Student: The target is the SH3 domain of human PML-RARA-regulated adapter molecule 1, and the binder is an antibody Fv.

Target sequence: KAEREFRKKFKFEGEIVVHTKMMIDPNAKTRRGGGKHLGIRRGEILEVIEFTSNEEMLCRDPKGKYGYVPRTALLPLET

Starting design: VH: EVQLVQSGAEVKKPGASVKVSCKASGYTFTSYGMHWVRQAPGQGLEWIGGIFPSSGVAKYRQKFQGRVTMTADTSTSTVYMELSSLRSEDTAVYYCARLEMPYRDDDDDDDFPVWGQGTLVTVSS VL: DVQVTQSPSSLSASVGDRVTITCRSSQSIQDDNGVNFLSWYLHKPGKAPQLLIYEASNRASGVPDRFSGSGSGTDFTLTISSLQPEDFATYYCMQDYYLPITFGQGTKVEIK

Predicted complex (target, then binder):
Amino acid sequence: KAEREFRKKFKFEGEIVVHTKMMIDPNAKTRRGGGKHLGIRRGEILEVIEFTSNEEMLCRDPKGKYGYVPRTALLPLET
Amino acid sequence: EVQLVQSGAEVKKPGASVKVSCKASGYTFTSYGMHWVRQAPGQGLEWIGGIFPSSGVAKYRQKFQGRVTMTADTSTSTVYMELSSLRSEDTAVYYCARLEMPYRDDDDDDDFPVWGQGTLVTVSS
Amino acid sequence: DVQVTQSPSSLSASVGDRVTITCRSSQSIQDDNGVNFLSWYLHKPGKAPQLLIYEASNRASGVPDRFSGSGSGTDFTLTISSLQPEDFATYYCMQDYYLPITFGQGTKVEIK
């Protein structure tokens, strides 16, 4: 269901592959989710689906919602 | 449905530590942050800190830094808050709370805050 | 830290009165999408806080229409259009745009 809605909304046709996991910066300012954007929830671990641009990544949250997240809000999990 | 159930009241002496538990049910524990808020007698609400269970990362208000530790046990869906070096001014009701709000453009999102019932911690000689 | 300051600290009112409580943050708590991260809570002794208003102006599910919120950026208002017996309580604003999360000092609404 969520996958089908995601593919329509984002026009995503390829295989959904999790490239890596990242954490939302625990010090980040909060942002409300909506439209094509995920909310910024401090300390949440996201799956990175696509390295979209220099400014944003396409991610999937633990509830299966898809959306863009600013790269400045994301930290690597390793180390 | 969504419930946060806290451990029972505690009576402690100055200098001791207290560990309060908060067991979550009715939602995916690892998908939400958990916060601790207290109210001392005659005082307002005071945020102590919060933890995101999947990462284990906790952040604390500065005045509690060094005295508070928050942990999460994903196997039991339980968050713990331990406060050490207790003083009489730490006497308060301690609440755990999930403080998430619904997504603005998602009509099916009913993620509203949920609070535990509160745990009275009394610090007296 | 972002401080949020409520006014007044207490007030006396009668059933049916219009009550206004203000909350001011020390810096803007509005995000780039125009969302204000300001909530209003009702708190009675022996009970957990109850969310009334989120994002400055949205009523939480089940909250009566007499409760309304307004404002943006740094200046916010909670209005109770016609006070009811169950509304005598302490009210708190809360910001969660920045860490630490901060509450106003509270406004105690008492029966006259």

How does this design sit on the target?

Tutor: The structures and binding outcomes here are all computational predictions, and none has been measured. Numbering is sequential along each chain.

The antibody covers a basic surface made mostly of loops. Light CDR3 lies against target Lys29, Thr30 and Arg42, while light CDR1 and light Glu55 meet target Arg32. Heavy CDR2 rests on target Met23, Pro26 and Arg42 through Ile45. In heavy CDR3, Glu100, Asp106 and Asp111 form salt bridges with target Arg41, Lys65 and Lys63, respectively.

Student: What does heavy Phe52Gln, in CDR2, do?

Tutor: It leaves predicted affinity about the same, so Phe stays. The ring lies against target Arg42, Gly43 and Glu44, and Gln keeps the latter two contacts. With other contacts shifting too, the aromatic ring appears replaceable here.

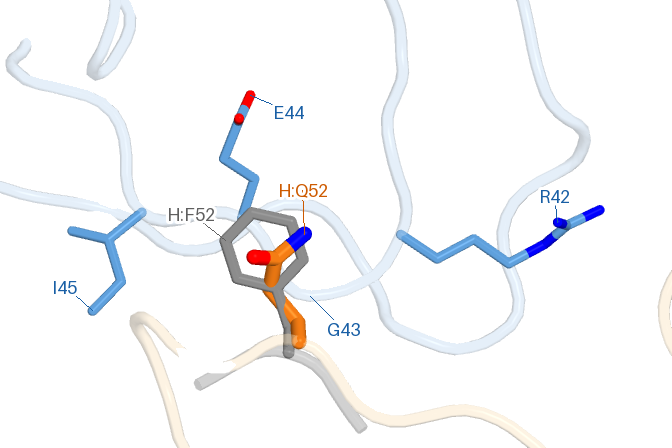
Heavy Phe52Gln is shown with the old side chain in gray, the new one in orange, and target Arg42, Gly43, Glu44 and Ile45 in blue. Each close-up shows one of several predicted models, with close polar atoms joined by dashes; only those that persist from model to model count as bonds in the text.

Student: And heavy Asp105His, in CDR3?

Tutor: No real change in affinity is expected, and the mutation is set aside. Asp hydrogen-bonds to the backbone of target Gly35. His bonds instead to the backbone of target Tyr66 and touches Leu38 and Lys65, which looks like an even exchange.

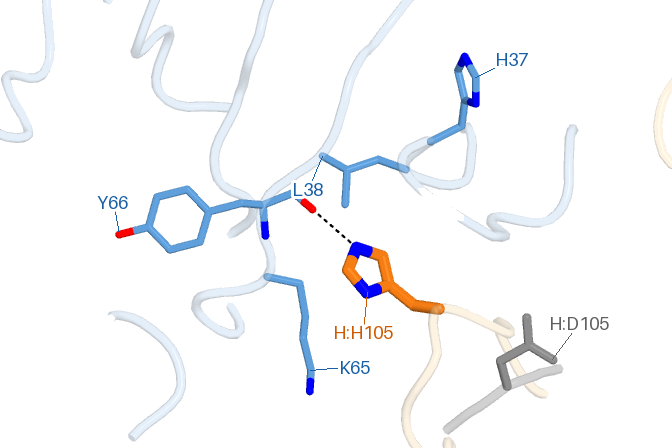
Heavy Asp105His appears with target His37, Leu38, Lys65 and Tyr66, the old binder overlaid on the new pose.

Student: What about light Asn33Tyr, in CDR1?

Tutor: The complex is predicted to be about as stable as before, so Asn remains. Asn only grazes target Arg31 and Arg32, whereas Tyr settles against Arg31. However, heavy Pro102 and light Asp31 lose hydrogen bonds to target Arg32, which may cancel the gain.

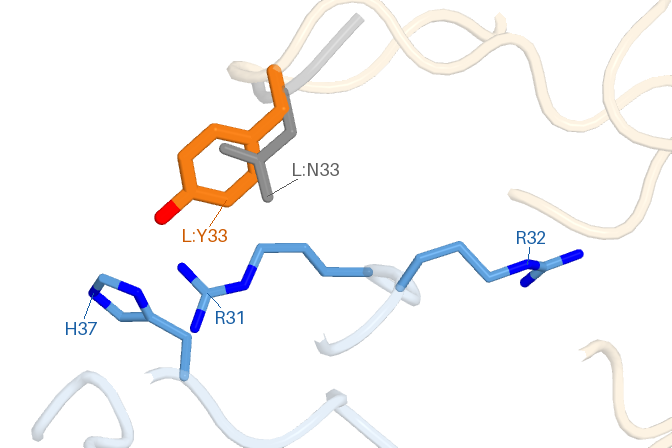
Light Asn33Tyr is drawn beside target Arg31, Arg32 and His37.

Student: How does heavy Met101Gln, in CDR3, fare?

Tutor: It is predicted to be neutral and is not kept. Met makes only glancing contact with target Arg32, and Gln finds no lasting partner, so this side chain probably contributes little in this design.

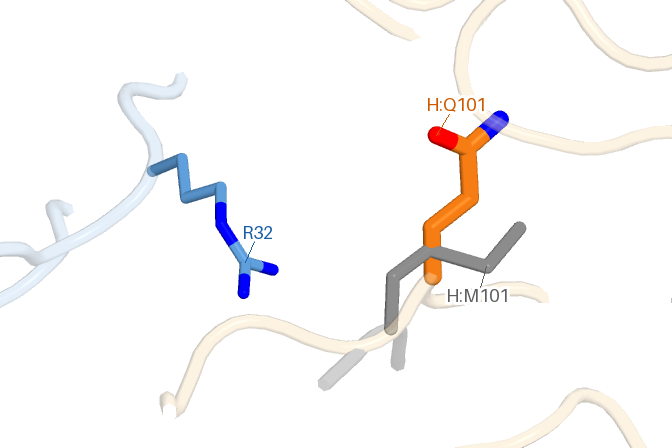
Heavy Met101Gln is shown with target Arg32.

Student: In the same loop, what happens with heavy Tyr103Ser?

Tutor: This is predicted to stabilize the complex, and it becomes the working design. Tyr lies against target Gly33, Arg41 and Lys65 and hydrogen-bonds to the Gly39 backbone. Ser instead makes a backbone-to-backbone hydrogen bond with target Gly33 and also bonds to Arg41, which heavy Tyr32 now touches. The smaller residue plausibly lets the two main chains approach each other.

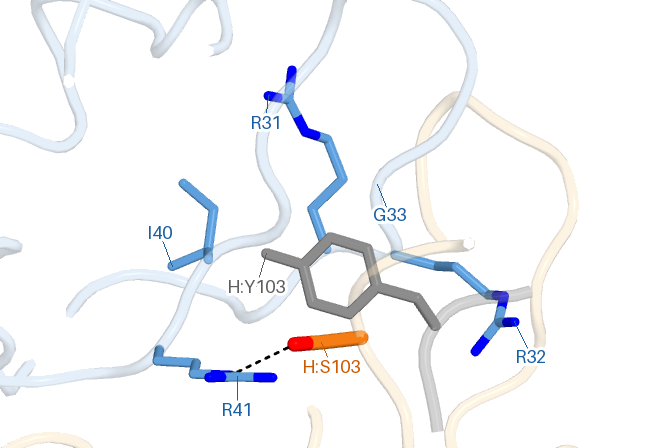
Heavy Tyr103Ser appears with target Arg31, Arg32, Gly33, Ile40 and Arg41, the old binder overlaid on the new pose.

Student: With heavy Ser103 in place, what does light Asn33Tyr do?

Tutor: Now it is expected to reduce affinity, so it is dropped. In this working design, Asn hydrogen-bonds to the backbone of target Arg32. Tyr gives that up, although it spreads over target Arg31, Arg32, Gly33 and His37 and bonds to His37. Heavy Tyr32 also loses its contacts with target Arg41 and Lys63. The same mutation may cost more here because Asn now has a bond to lose.

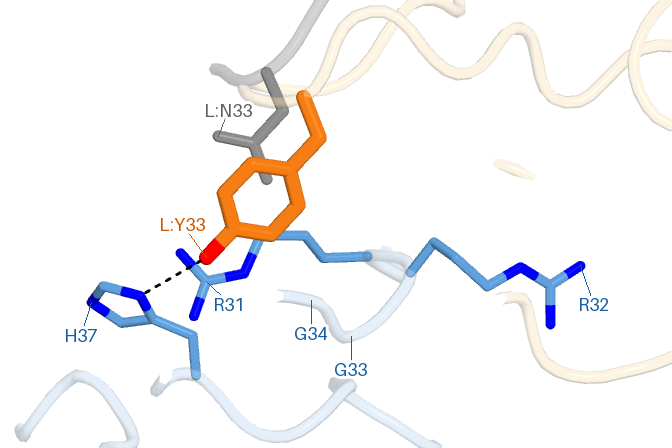
Light Asn33Tyr is drawn with target Arg31, Arg32, Gly33, Gly34 and His37.

Student: What about heavy Ser54Glu, in CDR2?

Tutor: Predicted stability is essentially unchanged, and Ser stays. Both residues touch target Ile45, but Glu lacks the hydrogen bond to the Gly43 backbone. Gains elsewhere, including a salt bridge from heavy Glu100 to target Arg41, may compensate.

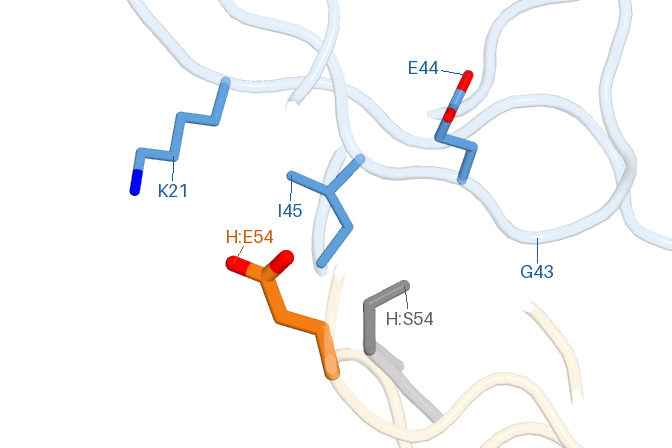
Heavy Ser54Glu is shown with target Lys21, Gly43, Glu44 and Ile45.

Student: And light Glu55Gln, in CDR2?

Tutor: That is predicted to destabilize the complex, so Glu is retained. Its salt bridge with target Arg32 becomes a hydrogen bond from a neutral amide. Because Glu and Gln are nearly the same size, the lost negative charge is the likeliest cause.

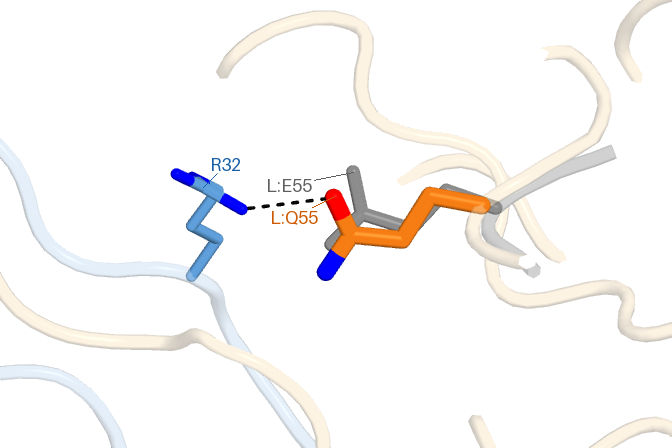
Light Glu55Gln appears beside target Arg32.

Student: The next step combines heavy Ser31Asn in CDR1 and Ser54Ala in CDR2 with light Val35Tyr and Phe37Ile in CDR1. What follows?

Tutor: Together they are expected to enhance affinity, and all four enter the working design. Heavy Asn31 rests on target Pro62, which Ser only brushes. Heavy Ala54 loses the bond to target Gly43 and most of the contact with Ile45. Light Tyr35 touches target Arg32 as Val does, and light Ile37 keeps target Thr30 and Arg32 but releases Arg31.

Elsewhere, heavy Glu100 gains a salt bridge to target Arg41, and the heavy Met101 backbone bonds to target Arg32. Since the mutations arrive together, none can be given the credit.

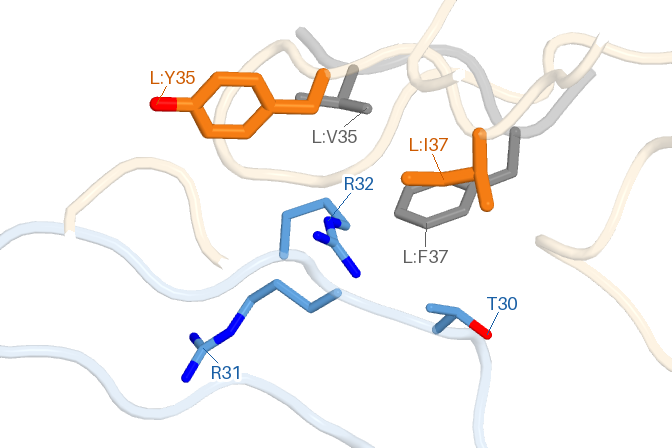
Light Phe37Ile and Val35Tyr are drawn with target Thr30, Arg31 and Arg32.

Student: What does heavy Arg104Val do in CDR3?

Tutor: Affinity is expected to hold roughly level, so Arg remains. Arg scarcely reaches target Gly33, while Val lies along Arg32, Gly33 and Gly34 and bonds to Gly33, backbone to backbone. The newly gained bonds from heavy Glu100 and Met101 disappear, perhaps offsetting the closer fit.

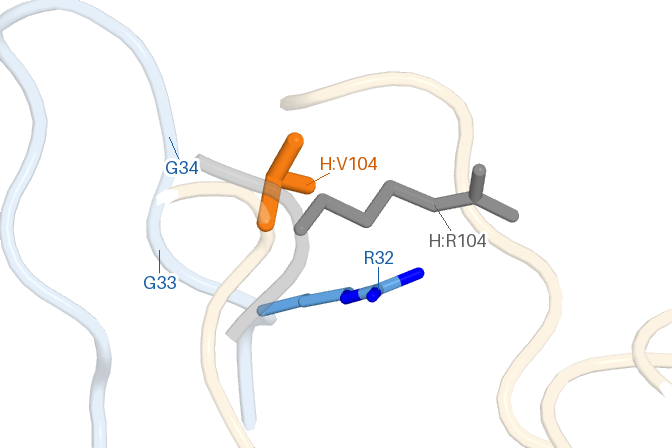
Heavy Arg104Val is shown with target Arg32, Gly33 and Gly34.

Student: How about heavy Met101Tyr together with light Asp31Tyr in CDR1 and light Tyr98Glu and Leu99Asp in CDR3?

Tutor: This set is predicted to destabilize the complex severely and is discarded. In the working design, heavy Met101 and light Asp31 hydrogen-bond to target Arg32, light Tyr98 lies against target Lys29, and light Leu99 against target Arg42. The variant cannot be placed reliably on the target, so there are no new contacts to explain the result. Lys and Arg have long hydrocarbon stems, and acids may be poor substitutes for residues that cover them, but this step does not isolate that effect.

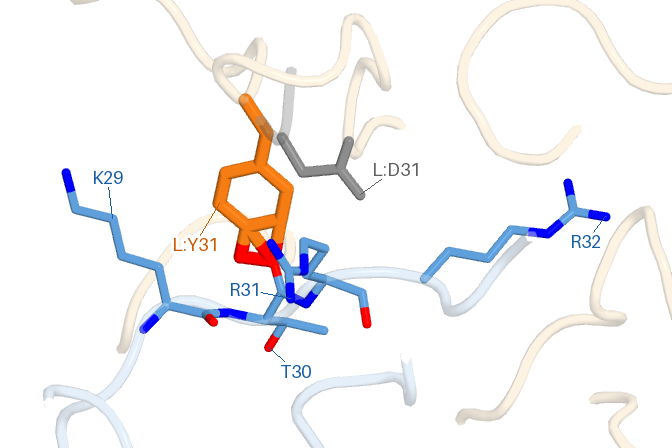
Light Asp31Tyr appears with target Lys29, Thr30, Arg31 and Arg32.

Student: What does light Asn33Tyr do alone on the present working design?

Tutor: It is expected to reduce affinity, and Asn stays. Tyr keeps the contact with target Arg31, adds a hydrogen bond to it and reaches His37, but again gives up the bond to the Arg32 backbone. Heavy Met101 loses its bond to target Arg32 too. The ring's extra contacts apparently do not repay those losses.

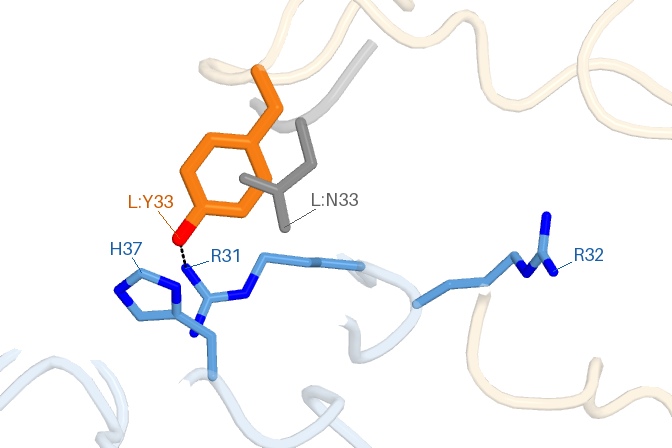
Light Asn33Tyr is shown beside target Arg31, Arg32 and His37.

Student: Suppose light Asn33Tyr comes with heavy Ser103Gly, light Ile37Phe and, in light CDR3, Ile101Ser?

Tutor: The combination is predicted to destabilize the complex and is not carried forward. Light Tyr33 trades the bond to the target Arg32 backbone for one to His37, and light Phe37 regains target Arg31. Light Ser101 just brushes target Arg42, where Ile has no steady contact. Heavy Gly103 bonds through its backbone to target Arg32, which Ser only grazes, but heavy Met101 and Pro102 lose their own bonds there. Heavy Arg104 also sits close to the like-charged target Arg41. Any of these changes could contribute.

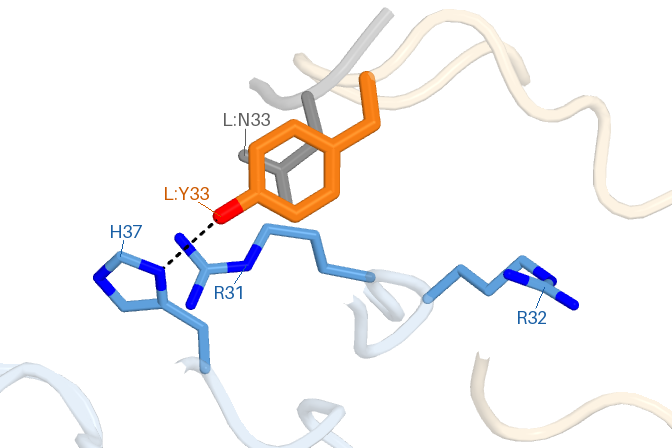
Light Asn33Tyr is drawn with target Arg31, Arg32 and His37.

Student: And light Asn33Asp?

Tutor: This mutation is expected to enhance affinity, and it joins the working design. Asp leaves target Arg31 and the Arg32 backbone to touch and hydrogen-bond with His37. Tyr can also bond to that histidine without benefit, and Asp gives up the Arg32 bond just as Tyr does, so neither bond alone explains the pattern. A reasonable inference is that a compact, negatively charged side chain suits this basic loop.

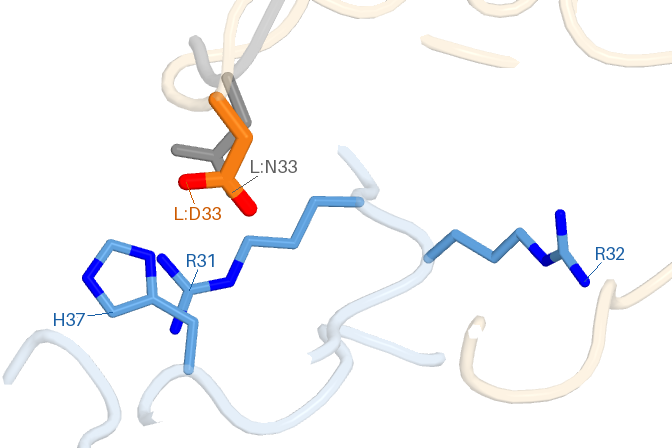
Light Asn33Asp appears with target Arg31, Arg32 and His37.

Student: What about heavy Pro102Val, in CDR3?

Tutor: It is predicted to destabilize the complex, so Pro is kept. The Pro backbone hydrogen-bonds to target Arg32, whereas Val loses that bond and leans on Arg41. Neighbouring heavy Met101 and Ser103 lose their contacts with target Arg32 and Lys65, respectively. Proline restricts the backbone and may hold this stretch in a shape that fits.

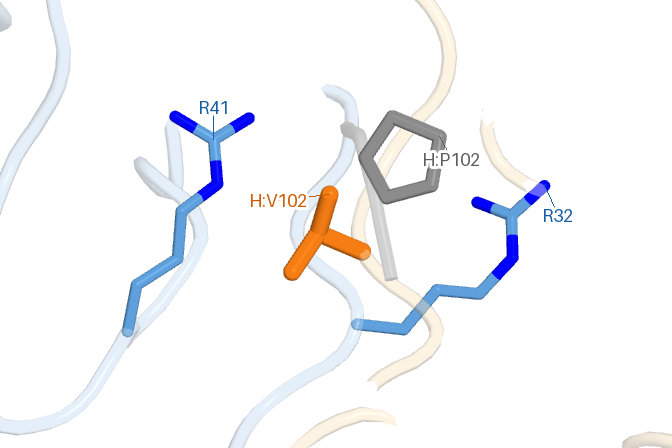
Heavy Pro102Val is shown with target Arg32 and Arg41.

Student: What comes of heavy Ser103Leu, Arg104Pro and Asp106Ser with light Asp33Tyr?

Tutor: They are expected to reduce affinity sharply, and none is kept. Heavy Leu103 touches target Gly39 and Arg41 in place of Lys65. Heavy Pro104 stays against target Arg32 but lacks the hydrogen bonds that Arg now makes to Gly33, and heavy Ser106 forfeits salt bridges with target Lys63 and Lys65. Light Tyr33 keeps a bond to target His37 and covers more of that loop. Removing two acids opposite a basic surface is a plausible cause, though the four effects cannot be separated.

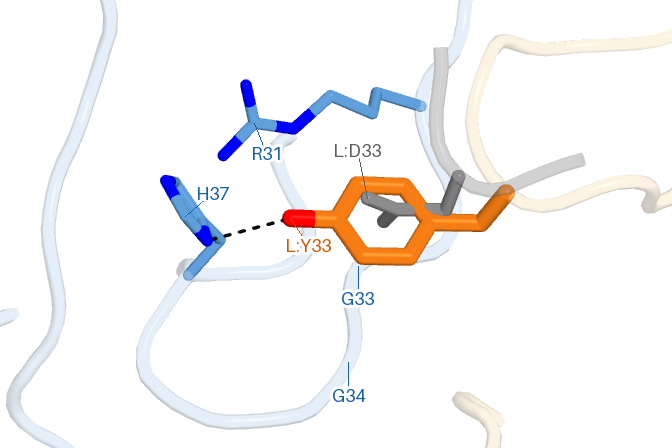
Light Asp33Tyr is drawn with target Arg31, Gly33, Gly34 and His37.

Student: Which design is best overall?

Tutor: It is the one carrying heavy Ser31Asn, Ser54Ala and Tyr103Ser with light Asn33Asp, Val35Tyr and Phe37Ile. It is predicted to form a far more stable complex than the starting design, and its interface is modelled with confidence.

Final design: VH: EVQLVQSGAEVKKPGASVKVSCKASGYTFTNYGMHWVRQAPGQGLEWIGGIFPASGVAKYRQKFQGRVTMTADTSTSTVYMELSSLRSEDTAVYYCARLEMPSRDDDDDDDFPVWGQGTLVTVSS VL: DVQVTQSPSSLSASVGDRVTITCRSSQSIQDDDGYNILSWYLHKPGKAPQLLIYEASNRASGVPDRFSGSGSGTDFTLTISSLQPEDFATYYCMQDYYLPITFGQGTKVEIK

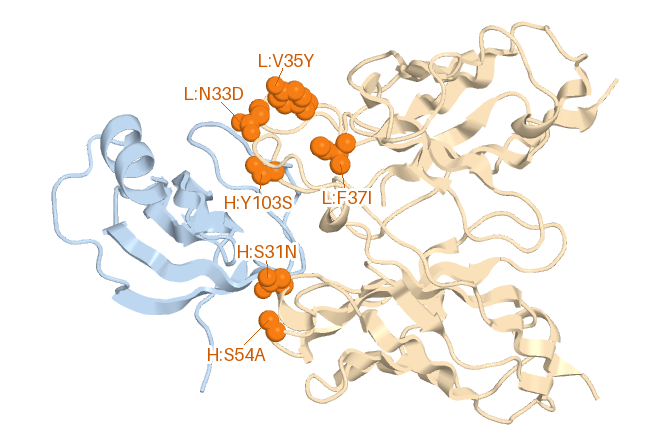
The whole final complex is shown with the target in pale blue, the binder in pale orange and the side chains that differ from the start as orange spheres.

Student: So what does this target want from a binder?

Tutor: The predictions favor well-placed acids facing its basic loops. Single mutations support light Glu55 at target Arg32 and light Asp33 at target His37. The final model also pairs light Asp32 with target Arg31, light Asp96 with target Arg42, heavy Asp106 with target Lys63 and Lys65, and heavy Asp111 with target Lys63.

Aromatic and aliphatic residues fill out the modelled interface, with light Tyr97, Tyr98 and Leu99 over target Lys29, Thr30 and Arg42. In heavy CDR3, the predictions favor rigid Pro102 and small Ser103, in a loop whose backbone bonds to target Arg32 and Gly33. Heavy positions 52, 54, 101, 104 and 105 each tolerate the single substitution tried.

They argue against neutralizing light Glu55, replacing heavy Pro102 with Val, or putting bulky Tyr at light position 33, where it adds contacts but never improves predicted affinity. Acids at light positions 98 and 99 also call for caution, though they appear only alongside other mutations.